# Designing a minibinder for bacterial tRNA-specific adenosine deaminase

The target is tRNA-specific adenosine deaminase from bacteria.

Target sequence: MVLFSASDRQYMQKALTLAKRAGKLGEVPVGALLVDETGKLMGSGYNRSIAASDPTAHAEMNAMRQAAAATGNYRLTGSTLYVTLEPCPMCAGALVWARIKRVVFGAYDPKAGALGSTMDLSVLTSLNHHPEVQGGLMADECAQLLKEFFAKRRKSK

Starting binder sequence: DDDGDDGTPEERRELIREIAVLFPAALRHSTDEAERARIRELTGAAQYEDGSLRRAVAYLRRVLAQ

This is the structural model for those sequences.
């Protein structure tokens, strides 16, 4: 059974390109892309927490903020979020409030992932929205990028 | 002697692909919180720190074989 479409892979590749851009700027290399039900780009983002002096400036948050501003609506119903790393609790909560229909993520985050690894906000029954969640798309490329980034920082000390 | 050398870049990518399949399966399989904590610890160390990808894969496979 095929879990991911060719379009899913194309969108994740674009998110990965954004992640590499974040890494070049010294940010944790995470990228995100948000598309509507027709596959039209609604927003994109990459991690900028350091550059923006903003602890919430994660790739997912930037992509959702861009999409919400462009549509004039914080509800992003019917949309799919592609992100290179499993969302943390902050971003997982935000995408629930944004009514994201489907989340596709690359690498699992065993330390902070909130869509399966440490907890799963998508199945928290007290919330009124439950996105579809699929992880592991291009996980090797997404995880390798993060491993290389952290290894470089350890060696520079 | 457990070194951090997981082979060539291509071999490392293959190990990471294996982890992407094995890690979530091992978490679903495990009914022991201490075991789940170790699954997270070994995988996180392998993916983001100095931990061995080969060691993580071997451990995850052992969990699933139970």
């Amino acid at each position: 059974m095929v879990l991911f479409s060719a379009s899913d892979r194309q969108y994740m590749q674009k998110a990965l390109t954004l992640a590499k851009r974040a890494g070049k700027l010294g940010e944790v290399p995470v990228g995100a892309l948000l598309v509507d039900e027709t596959g039209k780009l609604m927003g994109s983002g990459y991690n900028r927490s350091i550059a923006a002096s903003d602890p919430t400036a994660h790739a997912e948050m930037n992509a959702m903020r861009q999409a919400a501003a462009a549509t004039g609506n914080y509800r992003l119903t019917g949309s799919t979020l592609y992100v290179t790393l499993e969302p943390c609790p902050m971003c997982a909560g935000a995408l629930v409030w944004a009514r994201i229909k489907r989340v596709v993520f690359g690498a699992y985050d065993p330390k902070a992932g909130a869509l399966g690894s440490t907890m799963d906000l998508s199945v928290l029954t007290s919330l009124n929205h439950h996105p579809e969640v699929q992880g592991g798309l291009m996980a090797d490329e997404c995880a390798q990028l993060l491993k290389e980034f952290f290894a470089k920082r350890r060696k520079s000390k | 002697d457990d070194d951090g050398d997981d082979g060539t870049p291509e071999e490392r990518r293959e190990l990471i692909r294996e982890i992407a399949v094995l890690f979530p399966a091992a978490l679903r399989h495990s009914t022991d919180e201490a075991e789940r904590a170790r699954i997270r610890e070994l995988t996180g160390a392998a993916q983001y720190e100095d931990g061995s990808l080969r060691r993580a894969v071997a451990y995850l496979r052992r969990v699933l074989a139970q």

All structures and binding effects described here are computed predictions rather than measurements.

## The first helix and the loop beside target Arg154

The first candidate mutates phenylalanine 23 to tyrosine in the starting design, which serves as the parent, the best design so far. Phe23, on the binder's first helix, packs against target Tyr108, Pro110 and Ser117. Following the mutation, predicted binding is greatly reduced. No reliable bound arrangement emerges, suggesting that the added hydroxyl lacks either room or a hydrogen-bonding partner.

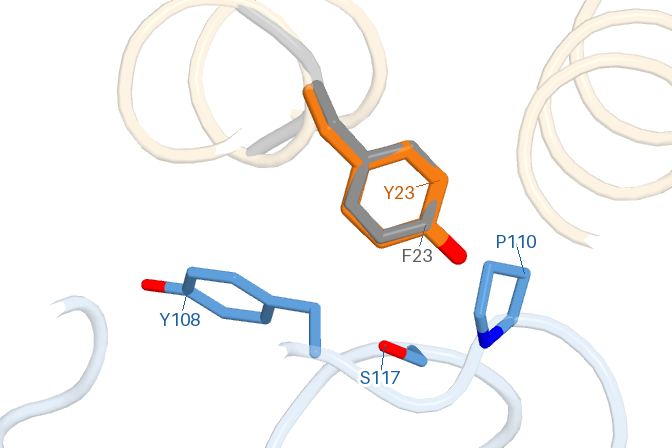
Phenylalanine 23 to tyrosine, overlaid on the parent's pose, with the old side chain gray, the new one orange and target Tyr108, Pro110 and Ser117 blue. Dashes in these pictures mark polar contacts in a single prediction; some don't hold up in repeat predictions, and the text doesn't count them.

Next comes aspartate 50 to isoleucine, in the loop after the binder's second helix, where Asp50 only grazes target Arg154. Introducing isoleucine is expected to lower binding sharply. The complex cannot be modelled with confidence. Despite its sparse contact, aspartate may supply a useful negative charge near the arginine or help shape the loop.

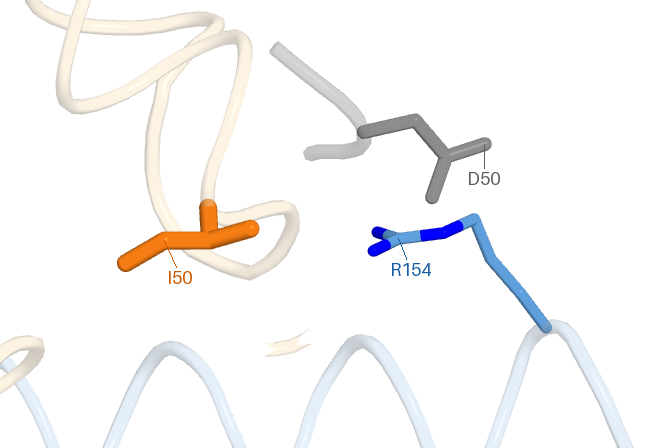
Aspartate 50 to isoleucine, overlaid on the parent's pose near target Arg154.

Aspartate 50 to tyrosine puts an aromatic ring at the same lightly touching position. This candidate is predicted to bind far less strongly than the parent. Its placement is also uncertain. Tyrosine can stack against arginine, but here it apparently cannot replace a small, charged side chain.

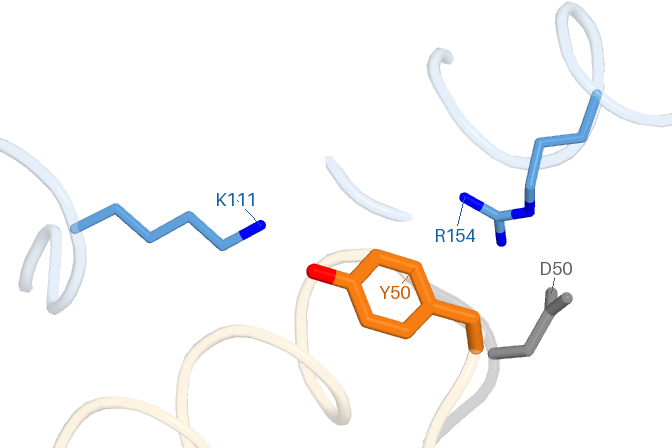
Aspartate 50 to tyrosine, overlaid on the parent's pose near target Lys111 and Arg154.

## The second helix and target Pro110

Tyrosine 48 to methionine alters a well-connected residue on the binder's second helix. Tyr48 packs against target Pro110 and Leu146 and hydrogen-bonds to the backbone of Tyr108, while its own backbone bonds to Arg154. Against the target, the candidate is predicted to perform far worse than the parent. It finds no convincing pose. Methionine is hydrophobic too, but has neither the rigid ring nor the hydroxyl, and either omission could matter.

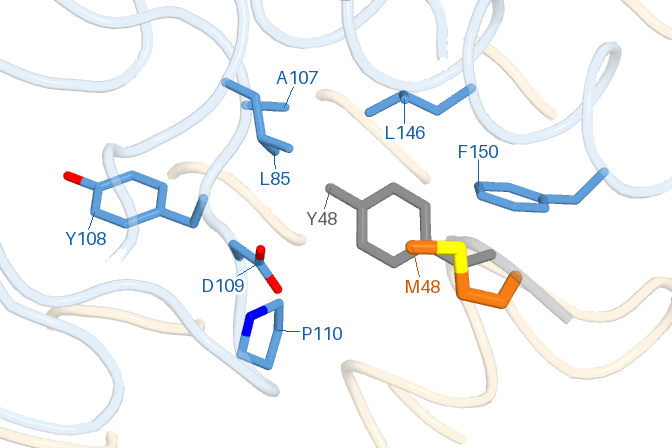
Tyrosine 48 to methionine among target residues including Tyr108, Pro110, Leu146 and Phe150.

Arginine 40 to glutamate reverses a charge earlier in that helix. Binder Arg40 lies against target Pro110 and hydrogen-bonds to the backbone of Ser117. Following this mutation, the binder is modelled as binding much more weakly. No dependable complex is obtained, plausibly because glutamate is shorter and cannot donate a hydrogen bond to a backbone carbonyl.

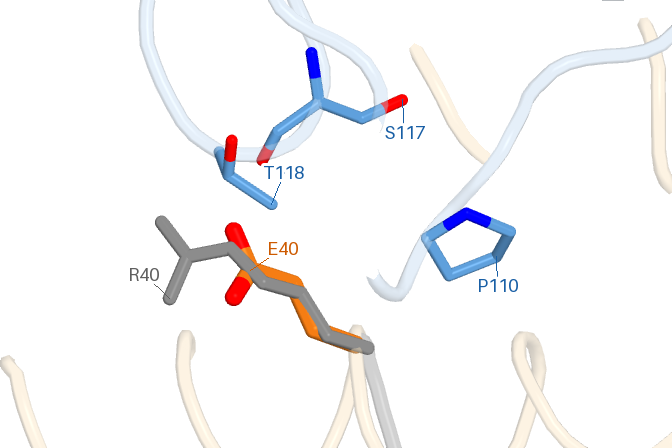
Arginine 40 to glutamate, overlaid on the parent's pose beside target Pro110, Ser117 and Thr118.

The next mutation is glutamate 49 to asparagine, just beyond the helix. Binder Glu49 forms a salt bridge with target Lys111, and its backbone hydrogen-bonds to Lys147 and Arg154. The predicted outcome is a large loss of affinity. The binding geometry is unresolved, but a shorter, neutral side chain cannot preserve the salt bridge, which is the likely cost.

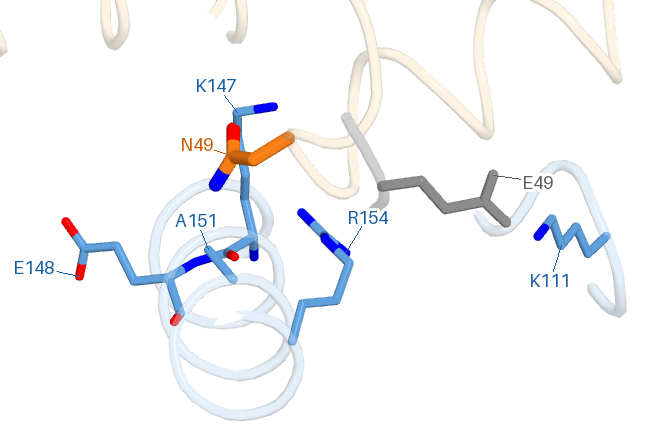
Glutamate 49 to asparagine, overlaid on the parent's pose near target Lys111, Lys147 and Arg154.

Glycine 44 to serine adds a small side chain where the binder's second helix just brushes target Pro110. With serine in place, computed binding is greatly reduced. There is no trustworthy pose to inspect. Glycine may let the helix approach the target so closely that even serine crowds it.

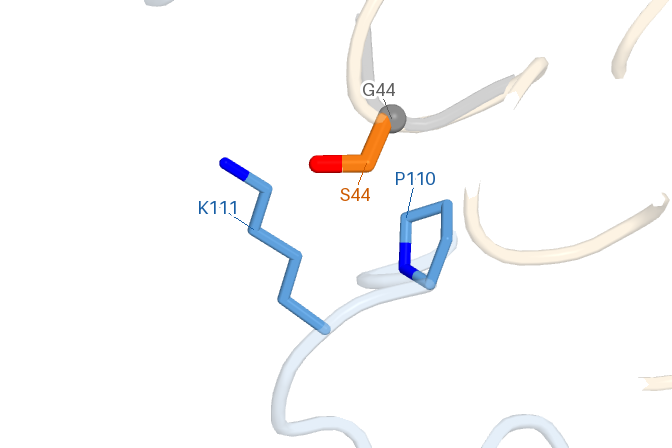
Glycine 44 to serine, overlaid on the parent's pose beside target Pro110 and Lys111.

## Along the target helix bearing Asp140 and Lys147

Arginine 12 to glutamate reverses a charge on the binder's first helix, where Arg12 makes only glancing contact with target Gln144. Introducing glutamate is predicted to raise binding substantially. Glu12 lightly touches target Gln144 and Lys147, while binder Arg13 gains a salt bridge with Asp140 and packing against Gln144. Replacing a positive charge near Lys147 with a negative one probably relieves repulsion and lets the helix settle. This candidate becomes the parent, and Glu12 is carried forward.

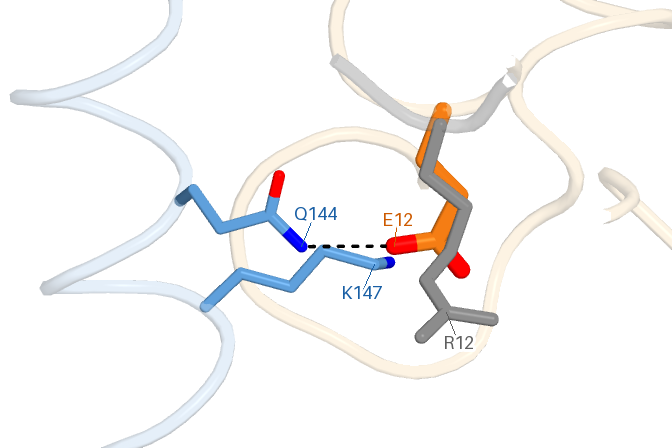
Arginine 12 to glutamate beside target Gln144 and Lys147.

Glutamine 47 to proline changes a second-helix residue that skims target Tyr108, Ala143 and Lys147. The candidate is expected to bind far less strongly than its parent. It cannot be placed reliably. Proline lacks the backbone NH used in helical hydrogen bonding, so it may distort the segment that presents binder Tyr48.

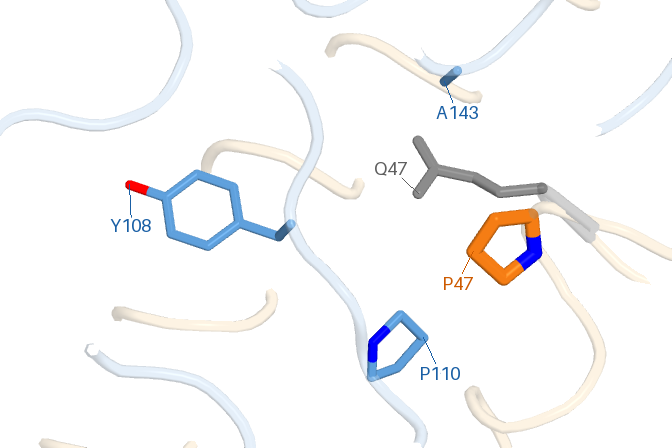
Glutamine 47 to proline near target Tyr108, Pro110 and Ala143.

## Around target Tyr108 and its neighbors

Phenylalanine 23 to asparagine revisits the binder ring that rests on target Tyr108, Pro110 and Ser117. In the prediction, this candidate performs far worse than the parent. No credible complex appears. Asparagine gives up the broad nonpolar surface, and together with the tyrosine result this suggests a preference for a ring without polar additions.

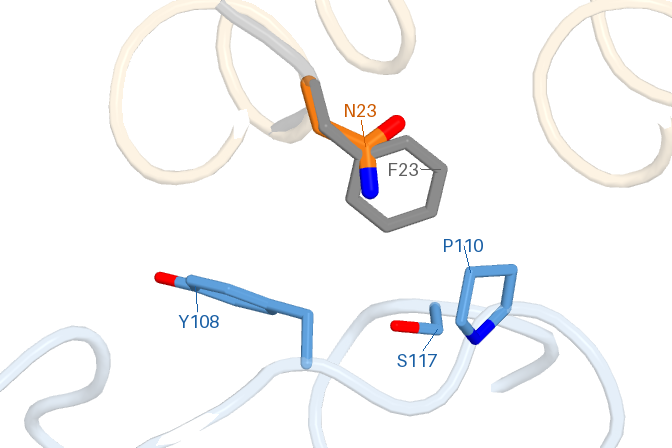
Phenylalanine 23 to asparagine, overlaid on the parent's pose against target Tyr108, Pro110 and Ser117.

One turn earlier, alanine 20 to tyrosine enlarges a binder side chain that lightly contacts target Tyr108 and Ala139. Following the mutation, the binder is predicted to bind much more weakly. Its position on the target is uncertain. The space around the alanine is probably too small for an aromatic ring.

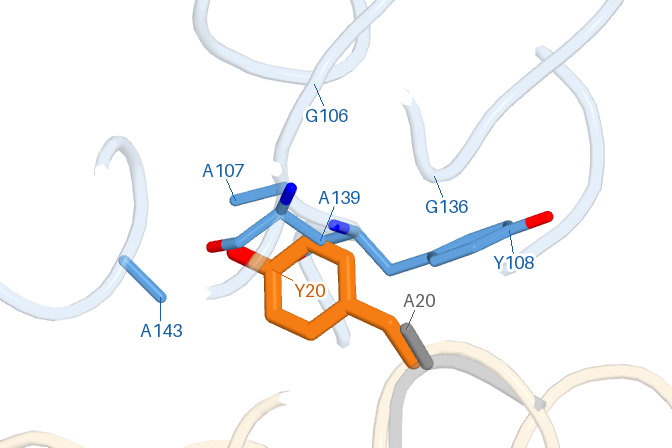
Alanine 20 to tyrosine, overlaid on the parent's pose near target Ala107, Tyr108, Ala139 and Ala143.

## Charged contacts at target Arg154 and Asp140

Aspartate 50 to asparagine keeps the shape of the binder residue grazing target Arg154 but removes its charge. The predicted outcome is a loss of affinity. Asn50 hydrogen-bonds to Arg154 and packs against it, while binder Arg13 loses its salt bridge with target Asp140. Closer local contact therefore need not improve a design. Every replacement tried here removes the negative charge, which points to a role for that charge, and asparagine's similar shape may explain its milder penalty.

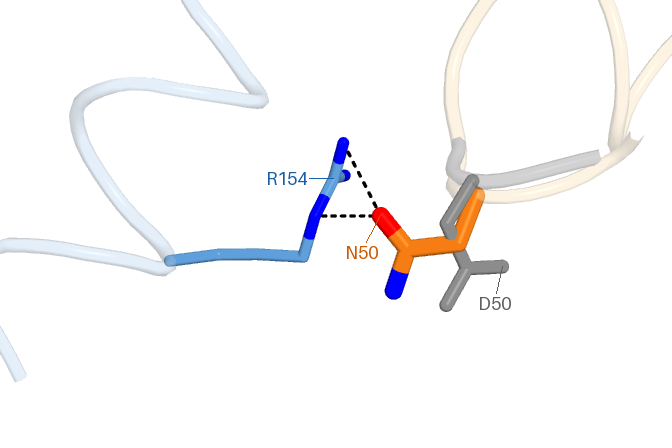
Aspartate 50 to asparagine beside target Arg154.

Arginine 17 to tyrosine replaces a first-helix residue that both packs against target Asp140 and forms a salt bridge with it. Following this change, modelled binding is greatly reduced. No well-defined pose results. Tyrosine offers bulk but no positive charge, so losing the ion pair is the likely explanation.

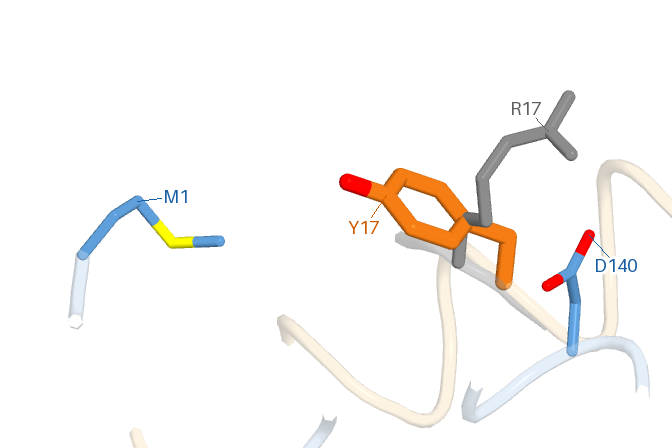
Arginine 17 to tyrosine near target Met1 and Asp140.

## Between target Tyr108 and the helix bearing Ala143

Alanine 20 to glycine removes the binder methyl group lying near target Tyr108 and Ala139. Introducing glycine is expected to lower binding steeply. The complex is again unresolved. Glycine may leave a gap and loosen the helix; since tyrosine also fares poorly, the position seems to need a small side chain that supports helical structure.

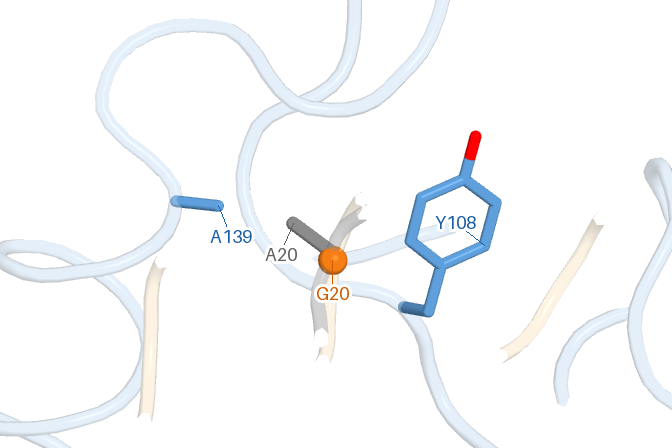
Alanine 20 to glycine, overlaid on the parent's pose near target Tyr108 and Ala139.

Glutamine 47 to leucine puts a nonpolar side chain where the binder's glutamine skims target Tyr108, Ala143 and Lys147. This candidate is predicted to bind more strongly than the parent. Leu47 packs against target Pro110, although binder Arg13 loses its salt bridge with Asp140. Leucine probably helps by adding hydrophobic contact while, unlike proline, preserving the helix. The candidate becomes the parent, carrying both Glu12 and Leu47.

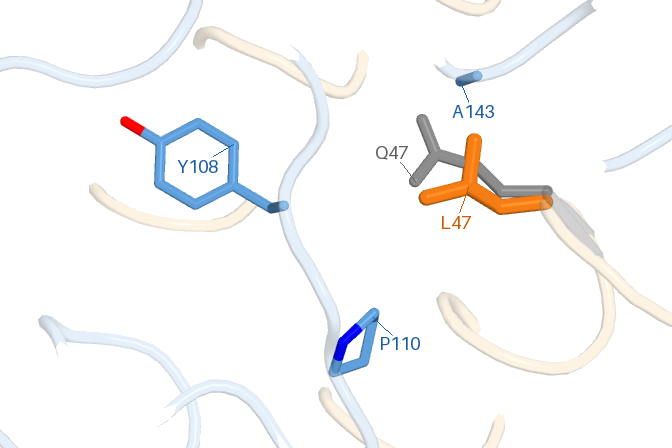
Glutamine 47 to leucine beside target Tyr108, Pro110 and Ala143.

Alanine 46 to isoleucine enlarges the adjacent binder residue, whose backbone hydrogen-bonds to target Lys147. Against the target, the candidate is predicted to perform worse than the parent. Ile46 only brushes target Tyr108, Ala143 and Lys147, and the backbone bond is gone. Binder Leu47 shifts from Pro110 to Ala143 and Leu146, and Arg13 regains its salt bridge with Asp140. However, binder Glu12 stops packing against Lys147, and Tyr48 loses its hydrogen bond to Tyr108. The branched side chain appears to push the interface into a less favorable fit.

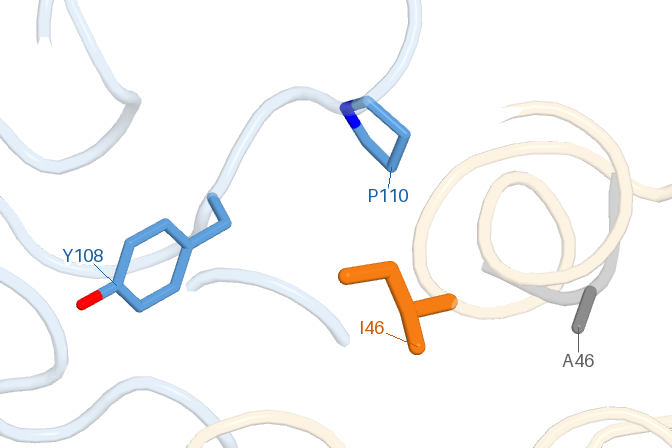
Alanine 46 to isoleucine near target Tyr108 and Pro110, with the parent overlaid on the new pose.

## The whole interface

The best design combines arginine 12 to glutamate with glutamine 47 to leucine. It has a confidently modelled interface and is predicted to bind far better than the starting design.

Final binder sequence: DDDGDDGTPEEERELIREIAVLFPAALRHSTDEAERARIRELTGAALYEDGSLRRAVAYLRRVLAQ

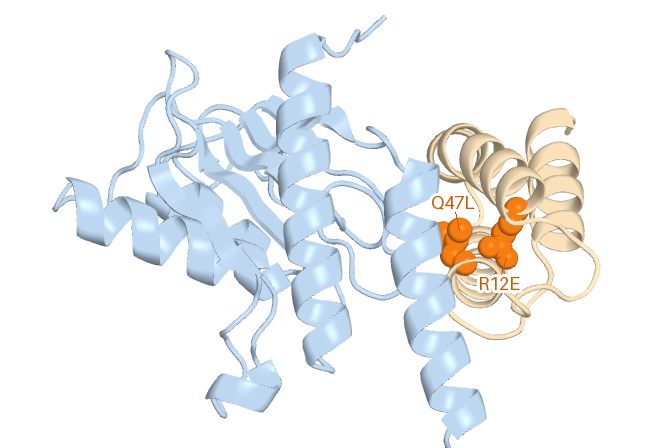
The final complex, with the target pale blue, the binder pale orange and the side chains that differ from the start shown as orange spheres.

The predictions favor a binder that covers the target loop around Tyr108 and Pro110 with well-fitted, largely nonpolar groups. Phenylalanine suits position 23 and leucine position 47. Tyrosine at 48 reaches target Pro110, Ala143, Leu146 and Phe150 while hydrogen-bonding to the backbone of Tyr108. Binder Ile16, Pro24, Leu27 and Thr43 add packing, though none was mutated.

Around this core, the predictions favor matching charges: binder Arg17 against target Asp140, Glu49 against Lys111, and Asp50 near Arg154. In the final model, binder Glu12 hydrogen-bonds to target Gln144 and packs against Lys147, and Arg40 retains its bond to the backbone of Ser117. The salt bridge from binder Arg13 comes and goes without tracking the outcome, so it is a poor guide.

Light contact does not mean spare room. The predictions favor keeping Ala20, Gly44 and Ala46 in the binder, and they argue against added bulk at these positions, glycine at 20, proline at 47, polar substitutes for Phe23, and loss of the charges at 17, 40, 49 and 50.